An aspartate sits on a helix of the target, just past a loop whose backbone is open to hydrogen bonds. The target is a polymerase beta nucleotidyltransferase domain-containing protein from the Parcubacteria group, and the binder is an antibody Fv, followed here through a ranked series of variants. All structures and outcomes are computed, and none has been measured at the bench.

Target sequence: MKKPLIIAFGSQVSGIATPASDFDFGVLEKNPLSLADRVAISEHISKKLKLNEDKIDLVDLSSASPLLGFQVAKNGKLIDGERFDFIRFKVRAFKNYADTAKFRRLREKIMLKNHLSRRISVPRKNR

Starting design: VH: EVQLVQSGAEVKKPGSSVKVSCKASGGTFSNTAISWVRQAPGQGLEWMGAIFVAFDTTNYAQKFQGRVTITADESTSTAYMELSSLRSEDTAVYYCARREWGQIHFDYWGQGTLVTVSS VL: NFMLTQPHSVSESPGKTVTISCTRSSGSIGSNPVQWYQQRPGSAPTTVIYEDNKRPSGVPDRFSGSIDSSSNSASLTISGLKTEDEADYYCQSLGTTGRTTIFGGGTKLTVL

Here is the predicted structure of the unmutated complex.
Amino acid sequence: MKKPLIIAFGSQVSGIATPASDFDFGVLEKNPLSLADRVAISEHISKKLKLNEDKIDLVDLSSASPLLGFQVAKNGKLIDGERFDFIRFKVRAFKNYADTAKFRRLREKIMLKNHLSRRISVPRKNR
Amino acid sequence: EVQLVQSGAEVKKPGSSVKVSCKASGGTFSNTAISWVRQAPGQGLEWMGAIFVAFDTTNYAQKFQGRVTITADESTSTAYMELSSLRSEDTAVYYCARREWGQIHFDYWGQGTLVTVSS
Amino acid sequence: NFMLTQPHSVSESPGKTVTISCTRSSGSIGSNPVQWYQQRPGSAPTTVIYEDNKRPSGVPDRFSGSIDSSSNSASLTISGLKTEDEADYYCQSLGTTGRTTIFGGGTKLTVL
Repeated sequence: MKKPLIIAFGSQVSGIATPASDFDFGVLEKNPLSLADRVAISEHISKKLKLNEDKIDLVDLSSASPLLGFQVAKNGKLIDGERFDFIRFKVRAFKNYADTAKFRRLREKIMLKNHLSRRISVPRKNR
Repeated sequence: EVQLVQSGAEVKKPGSSVKVSCKASGGTFSNTAISWVRQAPGQGLEWMGAIFVAFDTTNYAQKFQGRVTITADESTSTAYMELSSLRSEDTAVYYCARREWGQIHFDYWGQGTLVTVSS
Repeated sequence: NFMLTQPHSVSESPGKTVTISCTRSSGSIGSNPVQWYQQRPGSAPTTVIYEDNKRPSGVPDRFSGSIDSSSNSASLTISGLKTEDEADYYCQSLGTTGRTTIFGGGTKLTVL
């Protein structure tokens, strides 16, 4: 990986953004992002897309849940980084989401049972 | 092993410019930020600025804004620092230092380049 | 931005313990991770502590770092002092916006 992978996603893609809404970007690097990394990436995105840095929200994709990773892979737009790295990210994110599907189906079954008796729904993250 | 090798010592006249190179070997150059830090004789370390190589993004200390230009050439894995309008007080050893993604500290330093400004 | 203030010099005998302070002039010392560099005469600096209290590989565990919020300072502590520890020591952190780097003024450690 020669440079960080930067992917736009979230509300600016969905069309539900408001003037106060942040612009969501997933970032993938071989290591978890440091404070210095986050500052450098926000500055780069601000200059590249002409956005106020205060409205830029970064998500470290190295620690993303399977669901979040899948949503970013499915609906995200590549902003910067190597296209090969983006394809690799998508393949891994789809595989991770599919591999954890058994646990999601079990969780859904438990939540439906609990909903019928307690009317509570509790989302679960992949571990 | 990562190494940073800088260009040789230079003697310059006031009002001229100097360009110091810093060649990286080992590791991945594009995954780094390169800072330039100078040290006048008998004085402490003074950060001048940095380039984030992957994005070609620079930041400079206020003191040097307008006089310093930091660039990088990924094809040669080399960073450059150019300081213009030299004065005698710019006489110093100039270091390059690198930081990789995920780090916050300078893990490797160049050997230093003495720049002497004299009339 | 802020300043990082260090004592100009400290001295201590071999085998003893020395502490070098690094006091931040404005804002909290805890806002930005603190690094420490050792510079021997005629040599480039090397990292001895990063992220307040972490040691790079190869740095002996007699080097330690700490943060004191009440005095708004970071400290480098060197125990079991050796003559080879005689050097200049600099603290460092990111500036307020995280775009710049701030060094302390440096401390000359003399081992007598």

Numbering runs sequentially along each chain. Binder residues are marked VH or VL, and unmarked residues belong to the target.

The aspartate is D37. At the start, it forms a salt bridge with VH R99 and a hydrogen bond with the backbone of VH G102, both in CDR-H3. CDR-H2 lies along the helix from A40 to H44, CDR-H1 meets the target's N-terminus, and CDR-L3 reaches L35, A36, V39 and E53. Each variant is made from the best design so far and compared with it.

What consequence do VH R99F and VL R99S have for binding?

Result: Predicted binding becomes weaker, and the starting design stays. VH R99 pairs with target D37, while VL R99 pairs with E53 and rests against V39. Neither replacement can form a salt bridge, which is a plausible cause, but the variant cannot be placed reliably on the target and the two effects cannot be separated.

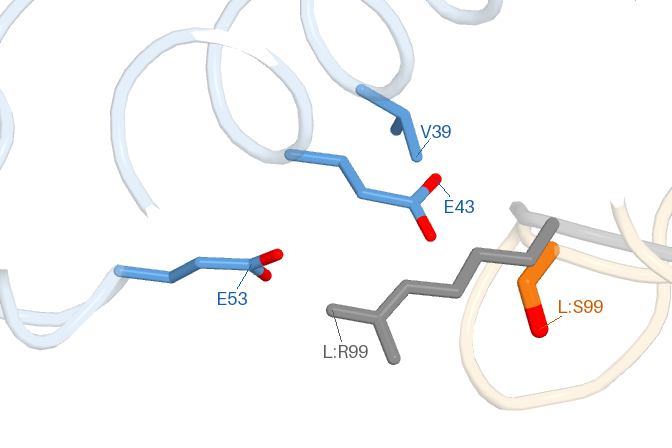
VL R99S is overlaid on the earlier pose, with the old side chain gray, the new one orange and target V39, E43 and E53 blue. Dashes in these pictures mark polar contacts in a single prediction; the description keeps to bonds found in a majority of the models.

Do VH N59D and VL T97V improve or worsen binding?

Result: They are predicted to worsen it. VH N59 hydrogen-bonds to target E43, and VL T97 only grazes V39. The new contacts are uncertain, but aspartate would put a negative charge where an amide faces a glutamate, so repulsion may contribute.

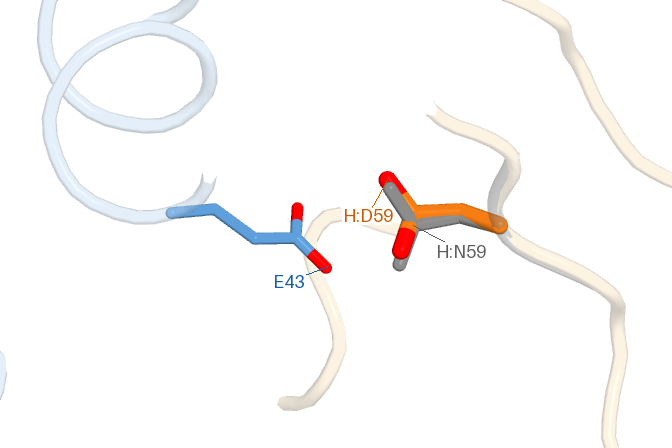
VH N59D is overlaid on the earlier pose beside target E43.

Should VH G102H be avoided?

Result: Yes, predicted binding drops. The glycine brings its backbone close enough to hydrogen-bond to target D37, whereas the histidine variant finds no dependable position. The loop may need glycine's small size or its freedom to turn tightly.

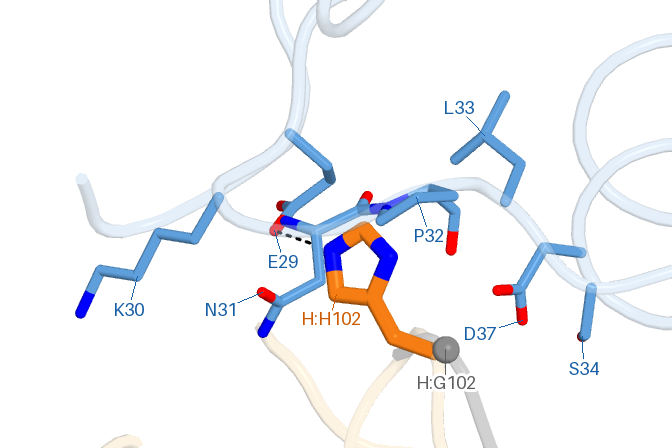
VH G102H is shown with target D37 and the loop from E29 to S34.

How is the thermodynamic favourability of binding affected by VL G98Y and VL R99F?

Result: It is expected to go down. VL G98 lies at the edge of target V39, and VL R99 supplies the salt bridge to E53. Two aromatic rings add bulk and remove a charge. Either could hurt, and the modelled complex is too uncertain to say which.

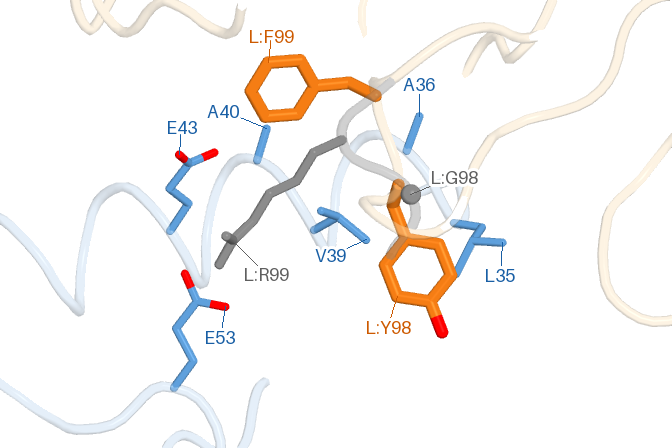
VL G98Y and VL R99F are overlaid on the earlier pose near target L35, V39, E43 and E53.

Should we expect VH R99Y and VH W101H to leave binding intact, or change it?

Result: The predicted change is for the worse. VH R99 pairs with target D37, while VH W101 covers P4, E29, D37 and I41 and bonds through its backbone to target N31. No trustworthy arrangement emerges for the variant, though the lost charge and smaller nonpolar surface are reasonable suspects.

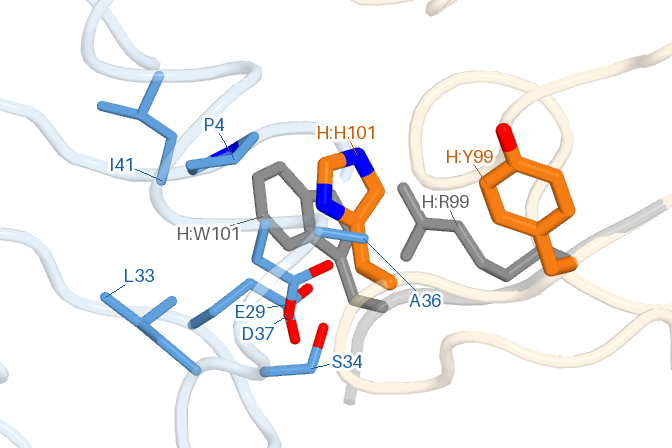
VH R99Y and VH W101H are overlaid on the earlier pose near target P4, E29, D37 and I41.

What do VH E100Q and VH G102R do to binding?

Result: Computed binding becomes weaker, so the start remains the best design so far. VH E100 has no steady partner here, whereas the VH G102 backbone bonds to target D37. The variant's placement is unresolved. As with histidine, a large side chain may not fit in the glycine's place, although VH E100Q could also contribute.

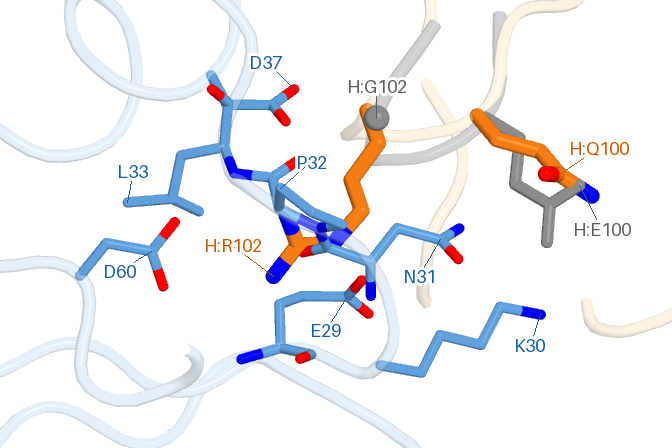
VH E100Q and VH G102R are overlaid on the earlier pose near target E29, N31, L33 and D37.

Can you tell whether VH N31H and VH W101M improve or worsen binding?

Result: They greatly improve predicted binding, and both are carried forward. VH N31 only brushes the target, but histidine hydrogen-bonds to E29 and to the backbone of M1 and K2, and lies against K2, K3, P4 and E29. Methionine keeps the tryptophan's contacts except I41, and VH A54 now meets P4. The histidine ring plausibly anchors the N-terminus while the slimmer methionine lets the loops settle, but neither replacement is tested alone.

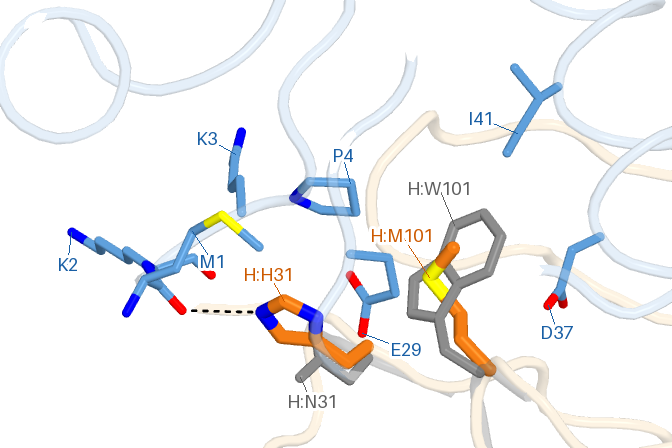
VH N31H and VH W101M are shown with target M1 to P4, E29, D37 and I41.

Is VH F106L a replacement to avoid?

Result: No, it boosts predicted binding and is kept. Neither side chain at this CDR-H3 position touches the target steadily, so the contacts do not explain the gain. An indirect effect on loop shape is possible.

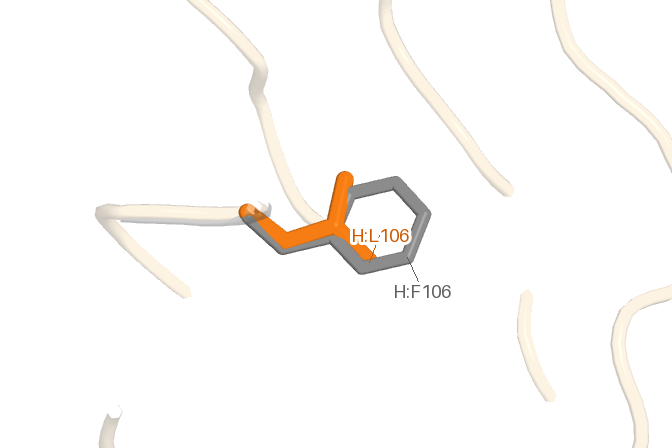
VH F106L is shown with no target residue close enough to draw.

How do VH T28S and VL L94D affect the favourability of binding?

Result: It is predicted to be about the same, and neither is kept. VH S28 skims target K30, where threonine has no steady contact. VL L94 rests on L35 and A36, but aspartate hardly reaches A36. The hydrogen bonds from VH S30 to K2 and VH N59 to E43 also disappear. New contacts of VH F52 with A36 and VH T57 with A40 may offset these losses.

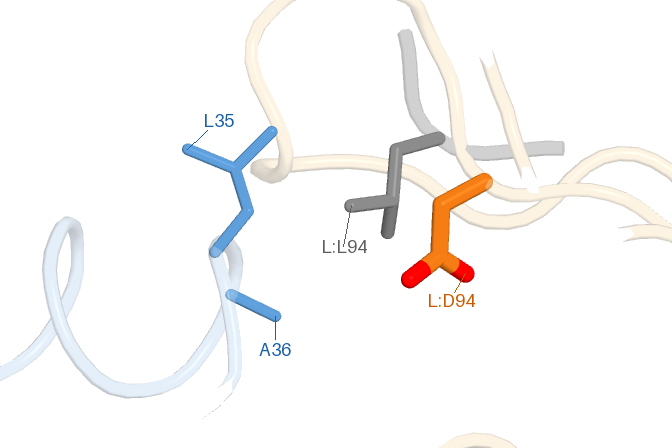
VL L94D is shown with target L35 and A36.

Will VH S30I and VH F52R leave binding intact, or change it?

Result: They are expected to change it for the worse. Isoleucine loses the serine's hydrogen bond to the target K2 backbone and only grazes K2 and K3. Arginine still lies on A40, but brings a charge to a nonpolar spot. VH H31 also lets go of K2, and VH T57 of E43. A new salt bridge between VH E100 and target K30 apparently does not compensate.

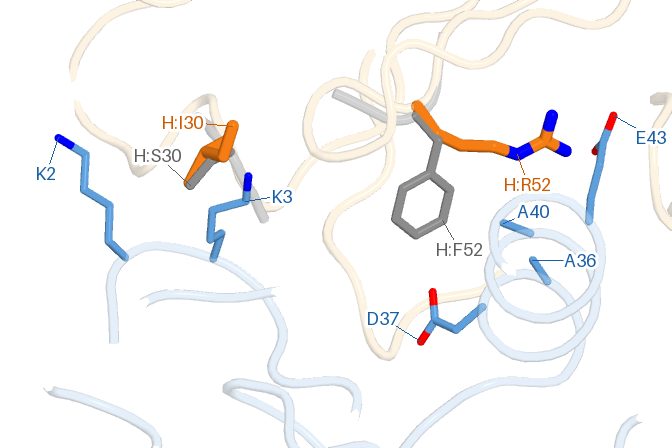
VH S30I and VH F52R are shown with target K2, K3, A40 and E43.

What consequence does VH A54L have for binding?

Result: Predicted binding becomes much weaker. Both side chains touch target P4, but with leucine, VH S30 loses its bond to K2, and VH H31 loses its bond to M1 and its contact with K3. The extra bulk in CDR-H2 probably pushes the target's N-terminus away from CDR-H1.

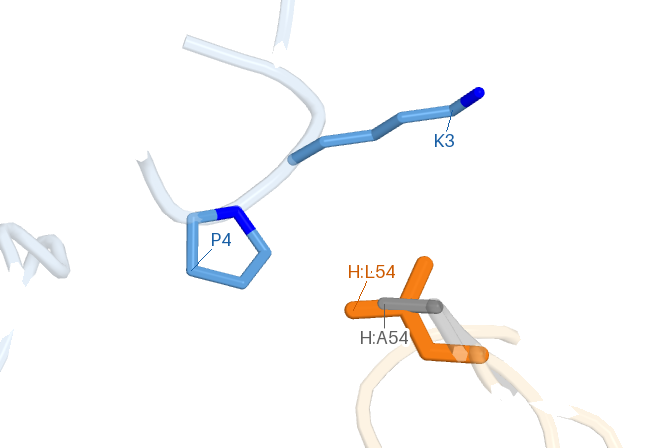
VH A54L is shown with target K3 and P4.

Is binding improved or worsened by VH H31S and VH F52Y?

Result: It is greatly worsened in the prediction. Serine gives up the histidine's bonds to target M1, K2 and E29, keeping only faint contact with K2 and K30, and VH A54 leaves P4. Tyrosine rests on A40 as phenylalanine does. The contacts point toward the missing histidine, although a cost from tyrosine's hydroxyl cannot be excluded.

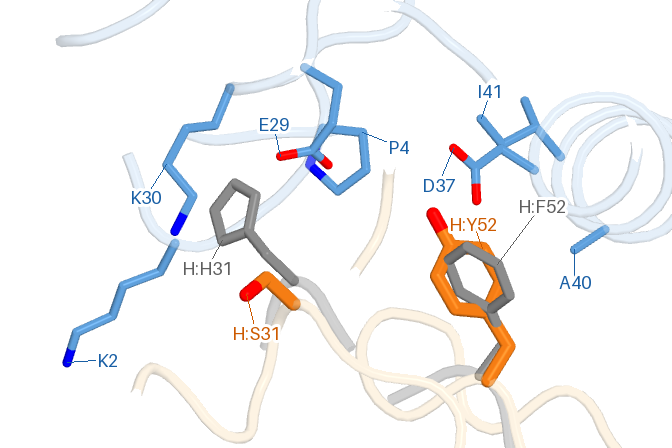
VH H31S and VH F52Y are shown with target K2, P4, E29 and A40.

Should VH E100L and VL R99K be avoided?

Result: No, they boost predicted binding, and both join the best design so far. Going into this variant, VH E100 hydrogen-bonds to target N31, and VL R99 forms salt bridges with E43 and E53. Leucine merely brushes target N31, while lysine keeps the E53 bridge and lies along V39 and E43. VH F52 gains I41, though VH S30 loses its bond to K2. Removing a negative charge near an acidic surface may help, but the credit belongs to the pair.

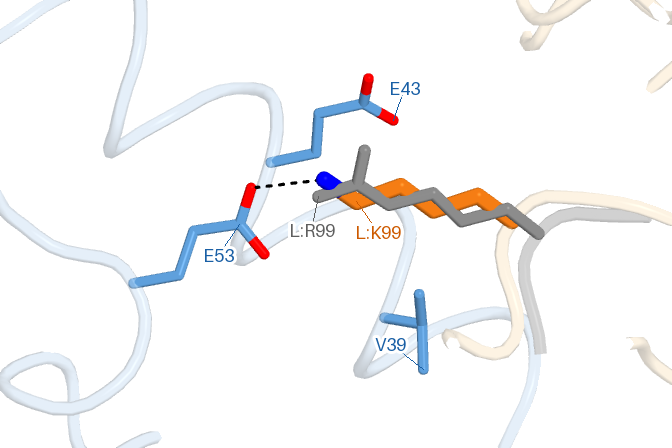
VL R99K is shown with target V39, E43 and E53.

What happens to the favourability of binding with VH R99Y and VH L100S?

Result: It is computed to fall sharply. Tyrosine stays against target A36 and hydrogen-bonds to S34 and D37, but the salt bridge is gone. Serine loses the leucine's light touch on target N31, and packing shifts elsewhere. VH R99Y also appears in an earlier losing pair, which suggests that neutral hydrogen bonds are a poor substitute for a positive charge at D37.

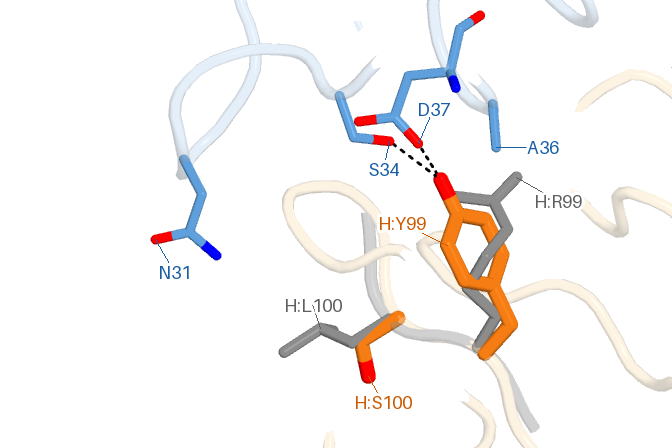
VH R99Y and VH L100S are shown with target N31, S34, A36 and D37.

Should we expect VH Q103S and VH I104W to preserve binding, or change it?

Result: Modelled binding changes for the worse. The backbone hydrogen bond from VH Q103 to target S34 fades to a slight touch with serine. Tryptophan covers S34 and L35, as isoleucine already does. Despite some new packing elsewhere, VH F52 loses I41, VH F55 loses D80 and VH R99 loses A36, so the altered loop may seat the binder less well.

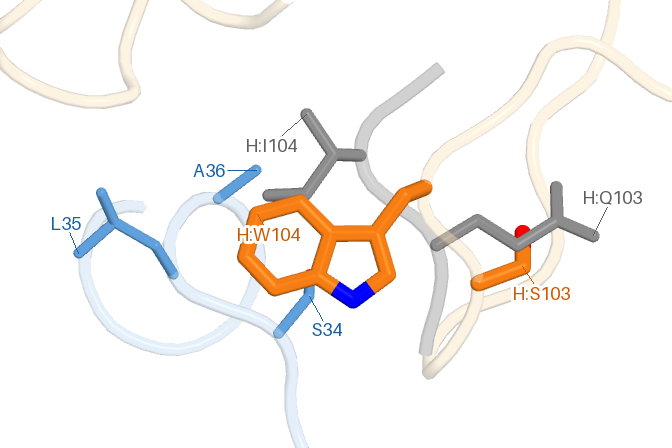
VH Q103S and VH I104W are shown with target S34, L35 and A36.

What effect do VH S30R and VH L100Y have on binding?

Result: Predicted binding becomes much weaker. Where serine only skims target K2 and P4, arginine bonds to the K2 backbone and lies against K2 and K3, putting its charge close to that of K3. Tyrosine, like leucine, hardly meets target N31. VH H31 loses its hold on K3 and E29, and this disruption, together with repulsion, may outweigh the new contacts.

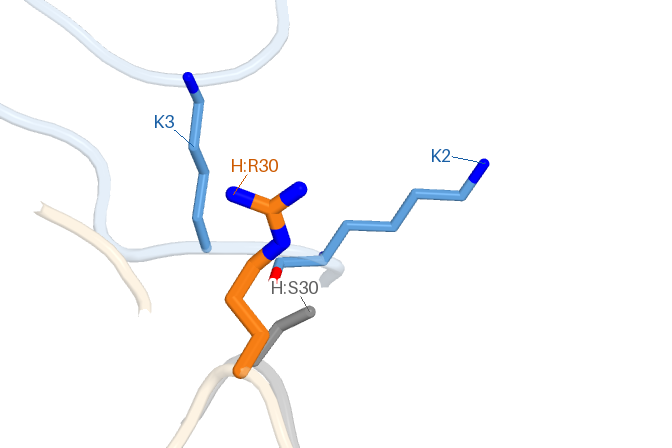
VH S30R is shown with target K2 and K3.

The best design overall carries VH N31H, VH E100L, VH W101M, VH F106L and VL R99K. It is predicted to bind far better than the start, and its interface is modelled with confidence.

Final design: VH: EVQLVQSGAEVKKPGSSVKVSCKASGGTFSHTAISWVRQAPGQGLEWMGAIFVAFDTTNYAQKFQGRVTITADESTSTAYMELSSLRSEDTAVYYCARRLMGQIHLDYWGQGTLVTVSS VL: NFMLTQPHSVSESPGKTVTISCTRSSGSIGSNPVQWYQQRPGSAPTTVIYEDNKRPSGVPDRFSGSIDSSSNSASLTISGLKTEDEADYYCQSLGTTGKTTIFGGGTKLTVL

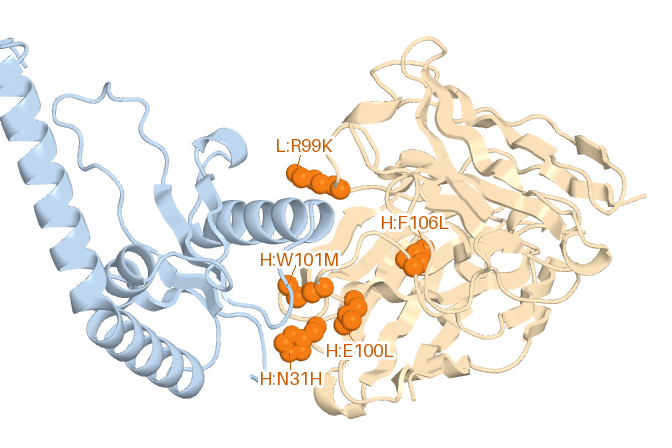
The whole final complex shows the target in pale blue and the binder in pale orange, with side chains that differ from the start as orange spheres.

Against this target, the predictions favour positive side chains opposite D37 and E53, supplied by VH R99 and VL K99. At the N-terminus they favour a hydrogen-bonding ring, VH H31, which links E29 with the M1 and K2 backbone. Nearby, a small VH A54 and a flexible, nonpolar VH M101 rest on P4.

They also favour keeping the CDR-H3 backbone close to the target, with VH M101, VH G102 and VH Q103 bonding to target N31, D37 and S34 respectively. Nonpolar packing surrounds these bonds: VH F52 on A40 and I41, VH F55 on P4, I6, H44 and D80, and VH I104 on S34 and L35. VL L94 and the bond from VH N59 to E43 appear more negotiable.

The clearest things to avoid are added bulk at VH A54 and VH G102, each tested alone. Paired replacements further suggest avoiding the loss of either positive charge or of VH H31, an acid facing E43, and an arginine beside K3 or over A40.